# Designing a minibinder against an archaeal PIN domain protein

A leucine, one residue from the end of the chain, stands out on a largely charged helical surface. This is the binding site on our target, a PIN domain-containing protein from a Candidatus Lokiarchaeota archaeon. All structures and binding outcomes here come from computational prediction, not from measurement.

Target: MKLLIDTCTWLKLEMLNEDKLFDPLKIYDWMAIEITHQVLKELEYYNCKSIKEEKTKINPIENKRIYKNALGLNFDEADASILSFGRKSKSYIIVSEDGALLEYARINNFTALQLIDLFRIYFQKGLIESRKLYHLVKYLRKKKNITKRKRKEILEYREKSQLF

Starting binder, 90 residues: MTLQEKLDEAEAKFLADIDAAVAKIAAIGGLSKAEIEDLLYEEYLNYTQAVADIFEDFGEDDNDELDDAHEKKRVARFKALRDKIVKQFQ

The binder's second and third helices meet the target's Leu163 and a basic region around Arg141 and Arg151. Each step makes replacements in the parent, the best binder so far, and is judged against it.

## Step 1: Leu45 to Val, Glu56 to Lys, Gly59 to Gln

With these replacements, predicted affinity falls sharply, and no reliable complex emerges. In the parent's second helix, Leu45 rests on the target's Glu156, and Glu56 forms salt bridges with its Arg141, Lys144 and Arg151. Gly59, in a loop, only grazes the target. Lysine plausibly repels that basic patch, though the three effects cannot be separated. The parent stays.

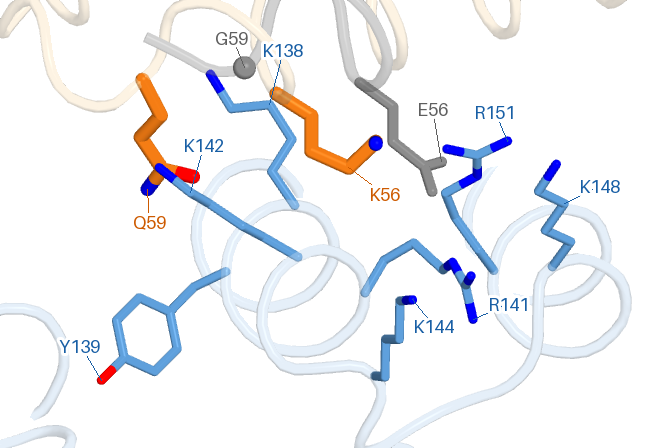
Glu56 to Lys and Gly59 to Gln near Arg141, Lys144 and Arg151, with old side chains gray, new ones orange and target residues blue. In every panel, a dashed line is a polar contact in that particular model; the description keeps to bonds found in a majority of the models.

## Step 2: Leu45 to Phe

Per the model, this replacement probably boosts affinity. Leucine reaches only the target's Glu156, whereas phenylalanine also covers Glu159, Lys160 and Leu163. Charged side chains have nonpolar stems, and a broad ring likely shields these along with the leucine. This variant becomes the parent.

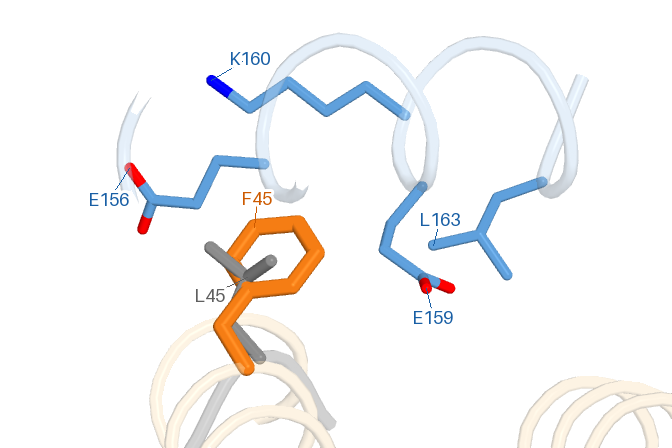
Leu45 to Phe beside the target's Glu156, Glu159, Lys160 and Leu163.

## Step 3: Glu56 to Asp, Lys79 to Met, Arg82 to Gln

This variant is predicted to reduce affinity. The shorter Asp56 still pairs with the target's Arg141 but loses Arg151. In the third helix, Met79 stays against the target's Leu163 but cannot make lysine's hydrogen bond to the Gln162 backbone, and Gln82 gives up a marginal contact. Any of these losses may contribute, and the parent stays.

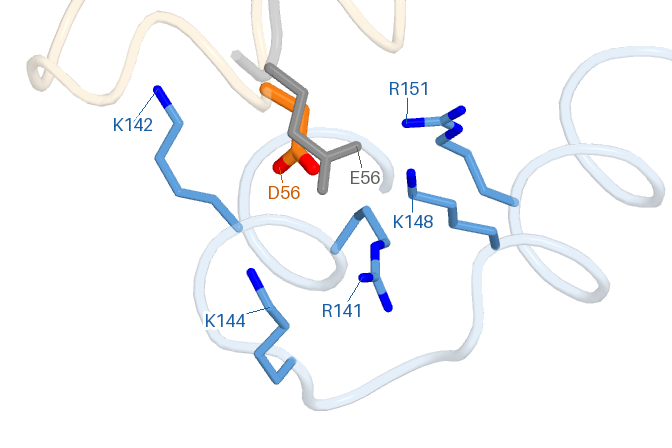
Glu56 to Asp near the target's Arg141 and Arg151.

## Step 4: Tyr41 to Lys, Asp61 to Ser, Asp68 to Leu

In silico, these replacements should raise affinity. Lys41, in the second helix, keeps the target's Leu163 but lets go of Phe164. Ser61, in the loop, drops a salt bridge to its Lys142. In the third helix, Leu68 trades polar bonds with its Arg131 and His135 for packing against Tyr134. This step cannot apportion the credit, and all three pass into the new parent.

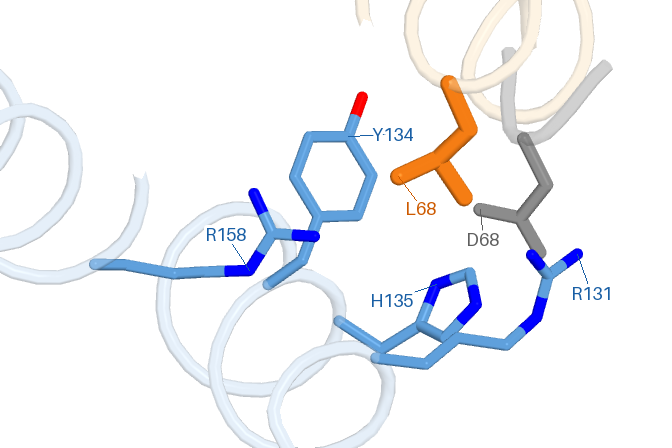
Asp68 to Leu among the target's Arg131, Tyr134 and His135.

## Step 5: Phe78 to His

With this replacement, affinity will probably decrease greatly. Either ring, projecting from the third helix, touches the target's Leu163, and the binder's Lys79 loses a hydrogen bond to the Phe164 backbone. Polar histidine may suit a leucine poorly, but the contacts hardly explain so large a drop. The parent stays.

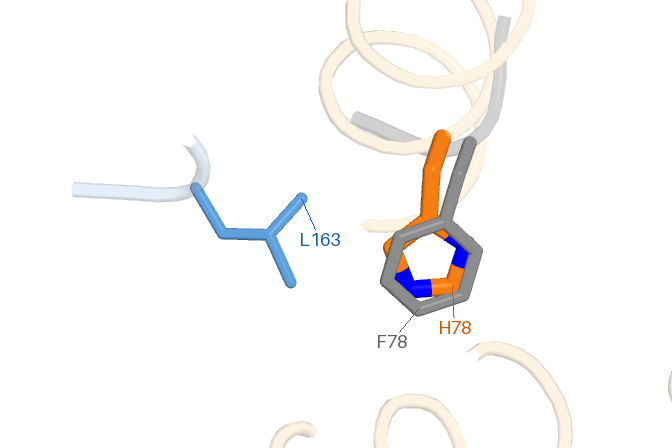
Phe78 to His beside the target's Leu163.

## Step 6: Glu56 to Trp

Per the model, tryptophan here lowers affinity severely. Glutamate's salt bridges to the target's Arg141 and Arg151 vanish, and the bulky, neutral ring finds no lasting partner. The binder's Phe45 also leaves the target's Glu156 and Glu159. The basic patch appears to need an opposite charge, so the parent stays.

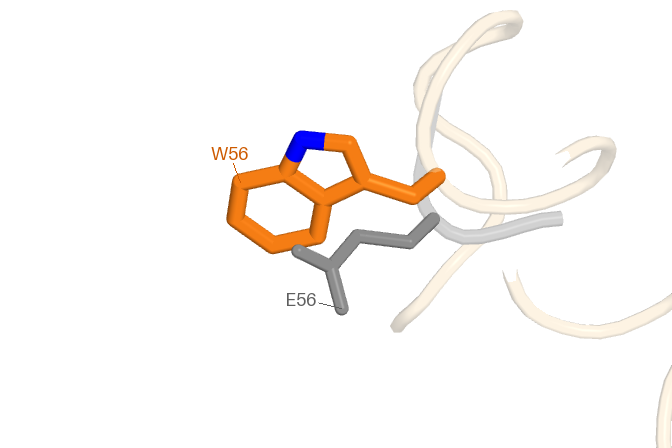
Glu56 to Trp, with the old binder laid onto the new pose and no target residue close enough to draw.

## Step 7: Glu65 to Trp, Leu68 to Gln, Arg74 to His

This variant is predicted to be strongly affinity-reducing, with no dependable binding arrangement. In the parent's third helix, Glu65 pairs with the target's Arg131, Leu68 lies against Tyr134, and Arg74 pairs with Glu159. Removing complementary charges and nonpolar packing together may be too much. The parent stays.

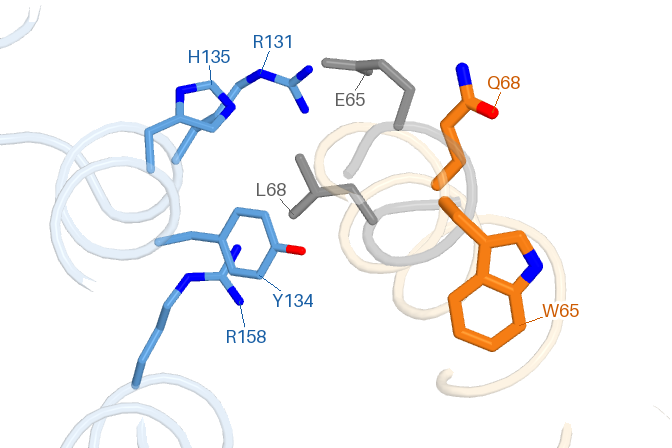
Leu68 to Gln and Glu65 to Trp near the target's Arg131 and Tyr134.

## Step 8: Gln49 to Arg, Leu68 to Ala, Lys79 to Ala

In silico, these replacements should lower affinity greatly, and the complex becomes too uncertain to read. The parent's Gln49, in the second helix, hydrogen-bonds to the backbone of the target's Lys152, so arginine brings positive charge to an already positive spot. The alanines presumably fall short of its Tyr134 and Leu163. The parent stays.

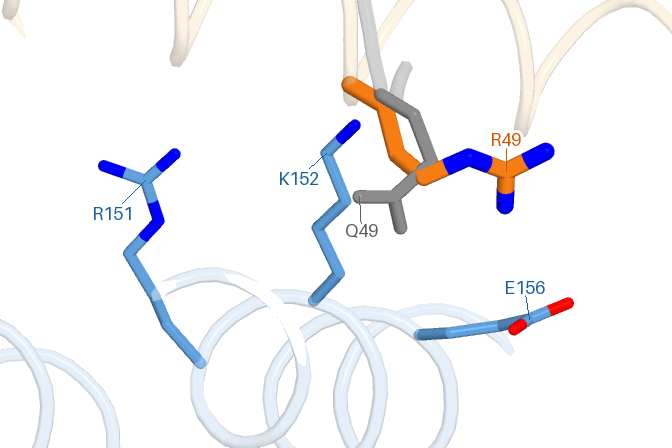
Gln49 to Arg near the target's Arg151, Lys152 and Glu156.

## Step 9: Lys41 to Tyr, Phe45 to Ile, Arg82 to Lys

With these replacements, affinity will probably decrease. Tyr41 touches the target's Leu163, as lysine does. Ile45 retains only Glu156 from the ring's broad footprint, and Lys82 loses arginine's hydrogen bond to the Leu163 backbone. Those losses are the likelier causes, and the parent stays.

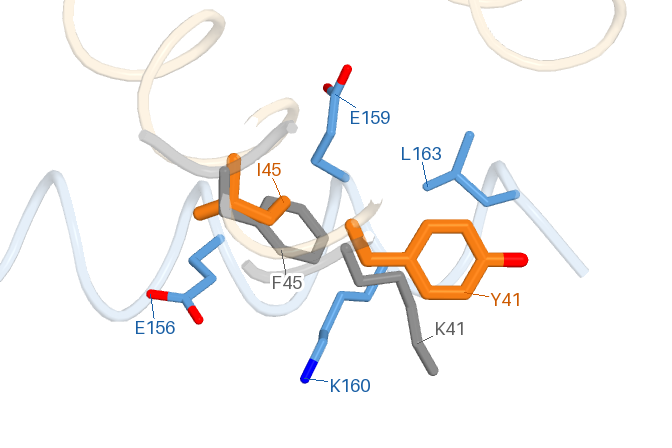
Phe45 to Ile and Lys41 to Tyr near the target's Glu156 and Leu163.

## Step 10: Gln49 to Lys, Glu65 to Phe, Lys79 to Tyr

Per the model, this combination probably lowers affinity sharply. Lys49 moves from the target's Lys152 to Glu156, and Phe65 forfeits the salt bridge to Arg131. Tyr79 gains packing on its Phe164 but loses the Gln162 backbone bond. The added aromatic contact apparently cannot offset the lost polar ones, and the parent stays.

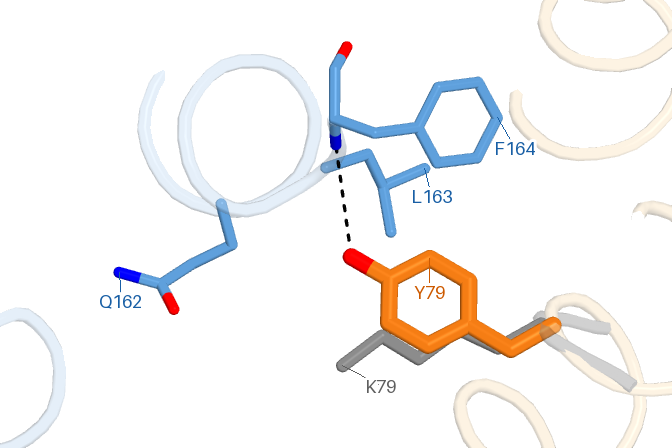
Lys79 to Tyr near the target's Gln162, Leu163 and Phe164, with the old binder laid onto the new pose.

## Step 11: Phe45 to Tyr, Leu68 to Lys, Phe78 to Met

For the modelled complex, this variant is affinity-reducing. Tyr45 no longer covers the target's Lys160 or Leu163, and Lys68 leaves Tyr134 for the like-charged Arg131. Met78 keeps Leu163 and adds Phe164. The added polarity at binder positions 45 and 68 may be the cost, though neither is isolated. The parent stays.

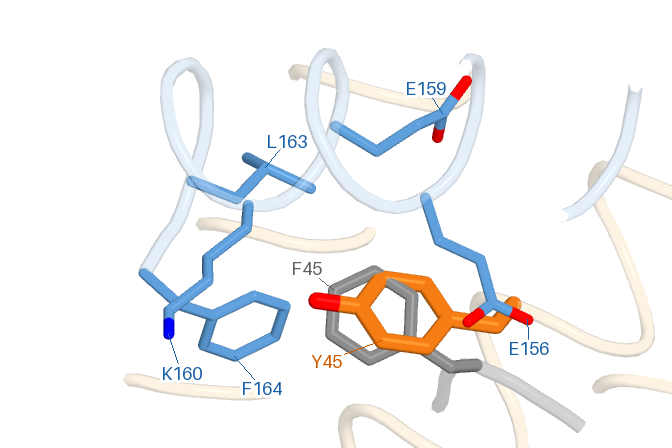
Phe45 to Tyr near the target's Glu156, Glu159, Lys160 and Leu163.

## Step 12: Lys41 to Tyr

In silico, this replacement should raise affinity. Lysine meets only the target's Leu163, while tyrosine also reaches Phe164. The ring seems to suit this nonpolar chain end, even though the binder's Lys79 loses its hydrogen bonds to the target backbone. Step 9 therefore probably suffers from its other replacements. This variant becomes the parent.

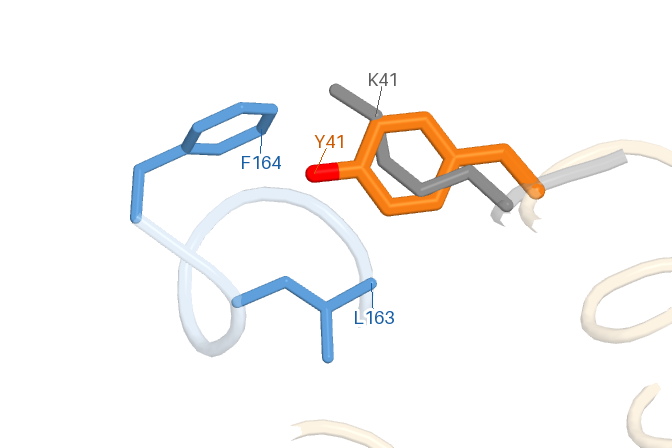
Lys41 to Tyr beside the target's Leu163 and Phe164.

## Step 13: Leu68 to Asp

With this reversion, affinity will probably decrease. Aspartate regains its salt bridge to the target's Arg131 and hydrogen bond to His135, but abandons Tyr134. Exposed polar bonds compete with water, so covering the tyrosine may be worth more. This suggests that leucine contributes to the gain in step 4. The parent stays.

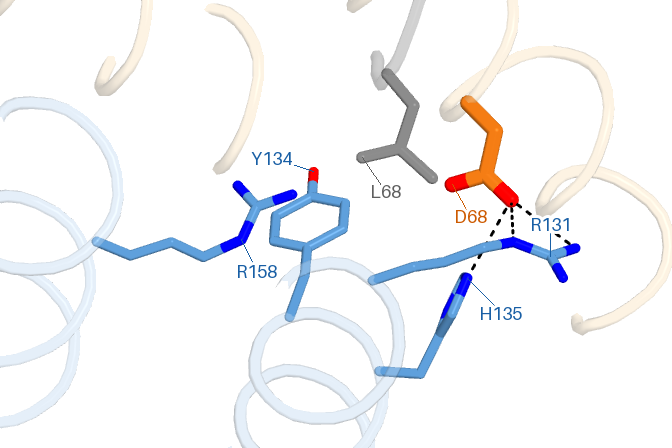
Leu68 to Asp among the target's Arg131, Tyr134 and His135.

## Step 14: Glu56 to Asp

Per the model, this replacement probably lowers affinity. Aspartate pairs with the target's Lys138 and Arg151 but loses Arg141. As in step 3, it fails to hold both arginines, suggesting that glutamate's reach matters alongside its charge. The parent stays.

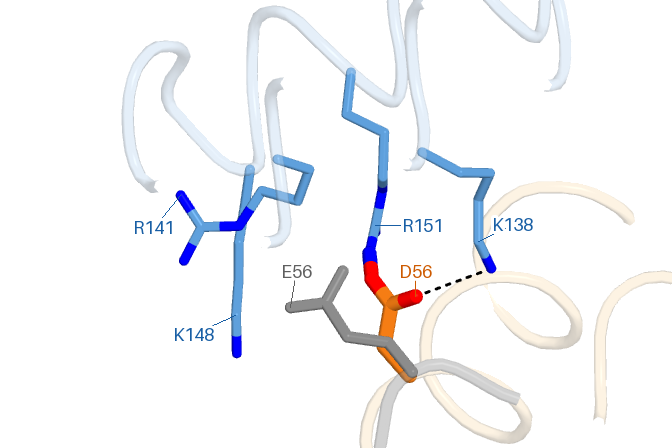
Glu56 to Asp near the target's Lys138, Arg141 and Arg151.

## Step 15: Leu68 to Met, Glu71 to Tyr, Lys79 to Ile

This variant is predicted to reduce affinity greatly, and the binder shifts on the target. Met68 loses the target's Tyr134 and only brushes Arg131. Tyr71, in the third helix, surrenders glutamate's salt bridge to Arg158 and hydrogen bond to Gln162, while Ile79 still touches Leu163. Weakened anchoring of this helix may explain the shift. The parent stays.

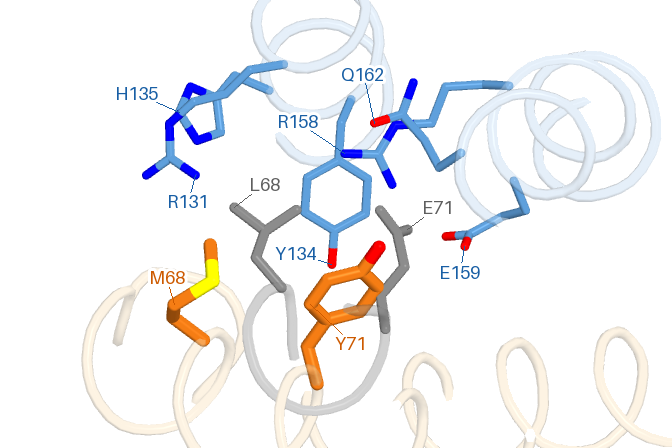
Glu71 to Tyr and Leu68 to Met near the target's Arg131, Tyr134, Arg158 and Gln162.

## The final design

The best binder comes from step 12. It carries Leu45 to Phe, Asp61 to Ser and Asp68 to Leu, with the original Tyr41 restored. Its predicted affinity far exceeds that of the start, and its interface is modelled with confidence.

Final binder: MTLQEKLDEAEAKFLADIDAAVAKIAAIGGLSKAEIEDLLYEEYFNYTQAVADIFEDFGESDNDELDLAHEKKRVARFKALRDKIVKQFQ

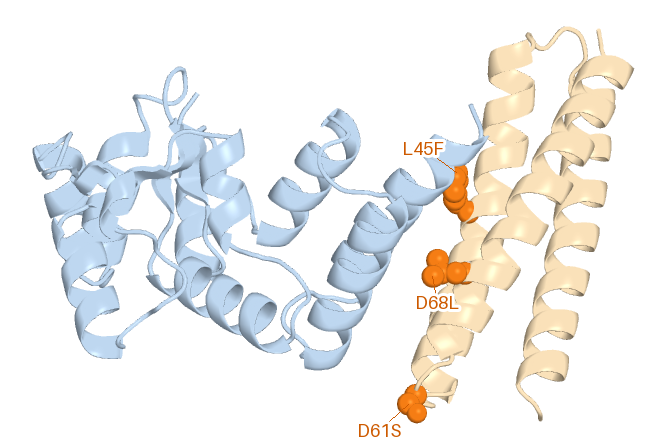
The final complex, with the target pale blue, the binder pale orange and side chains that differ from the start as orange spheres.

## What this target wants

The predictions favor aromatic side chains around the target's Leu163: the binder's Tyr41, Phe45 and Phe78. They favor leucine at binder position 68, against the target's Tyr134, and glutamate at position 56, long enough to span its Arg141 and Arg151. Weaker evidence, from combined replacements, supports keeping the binder's Gln49 and its charged Glu65, Glu71 and Arg74. Ser61 is never tested alone.

The predictions argue against shortening or neutralizing the binder's Glu56, and against histidine at position 78 or aspartate at position 68. Less certainly, they also disfavor positive charges facing the target's basic residues.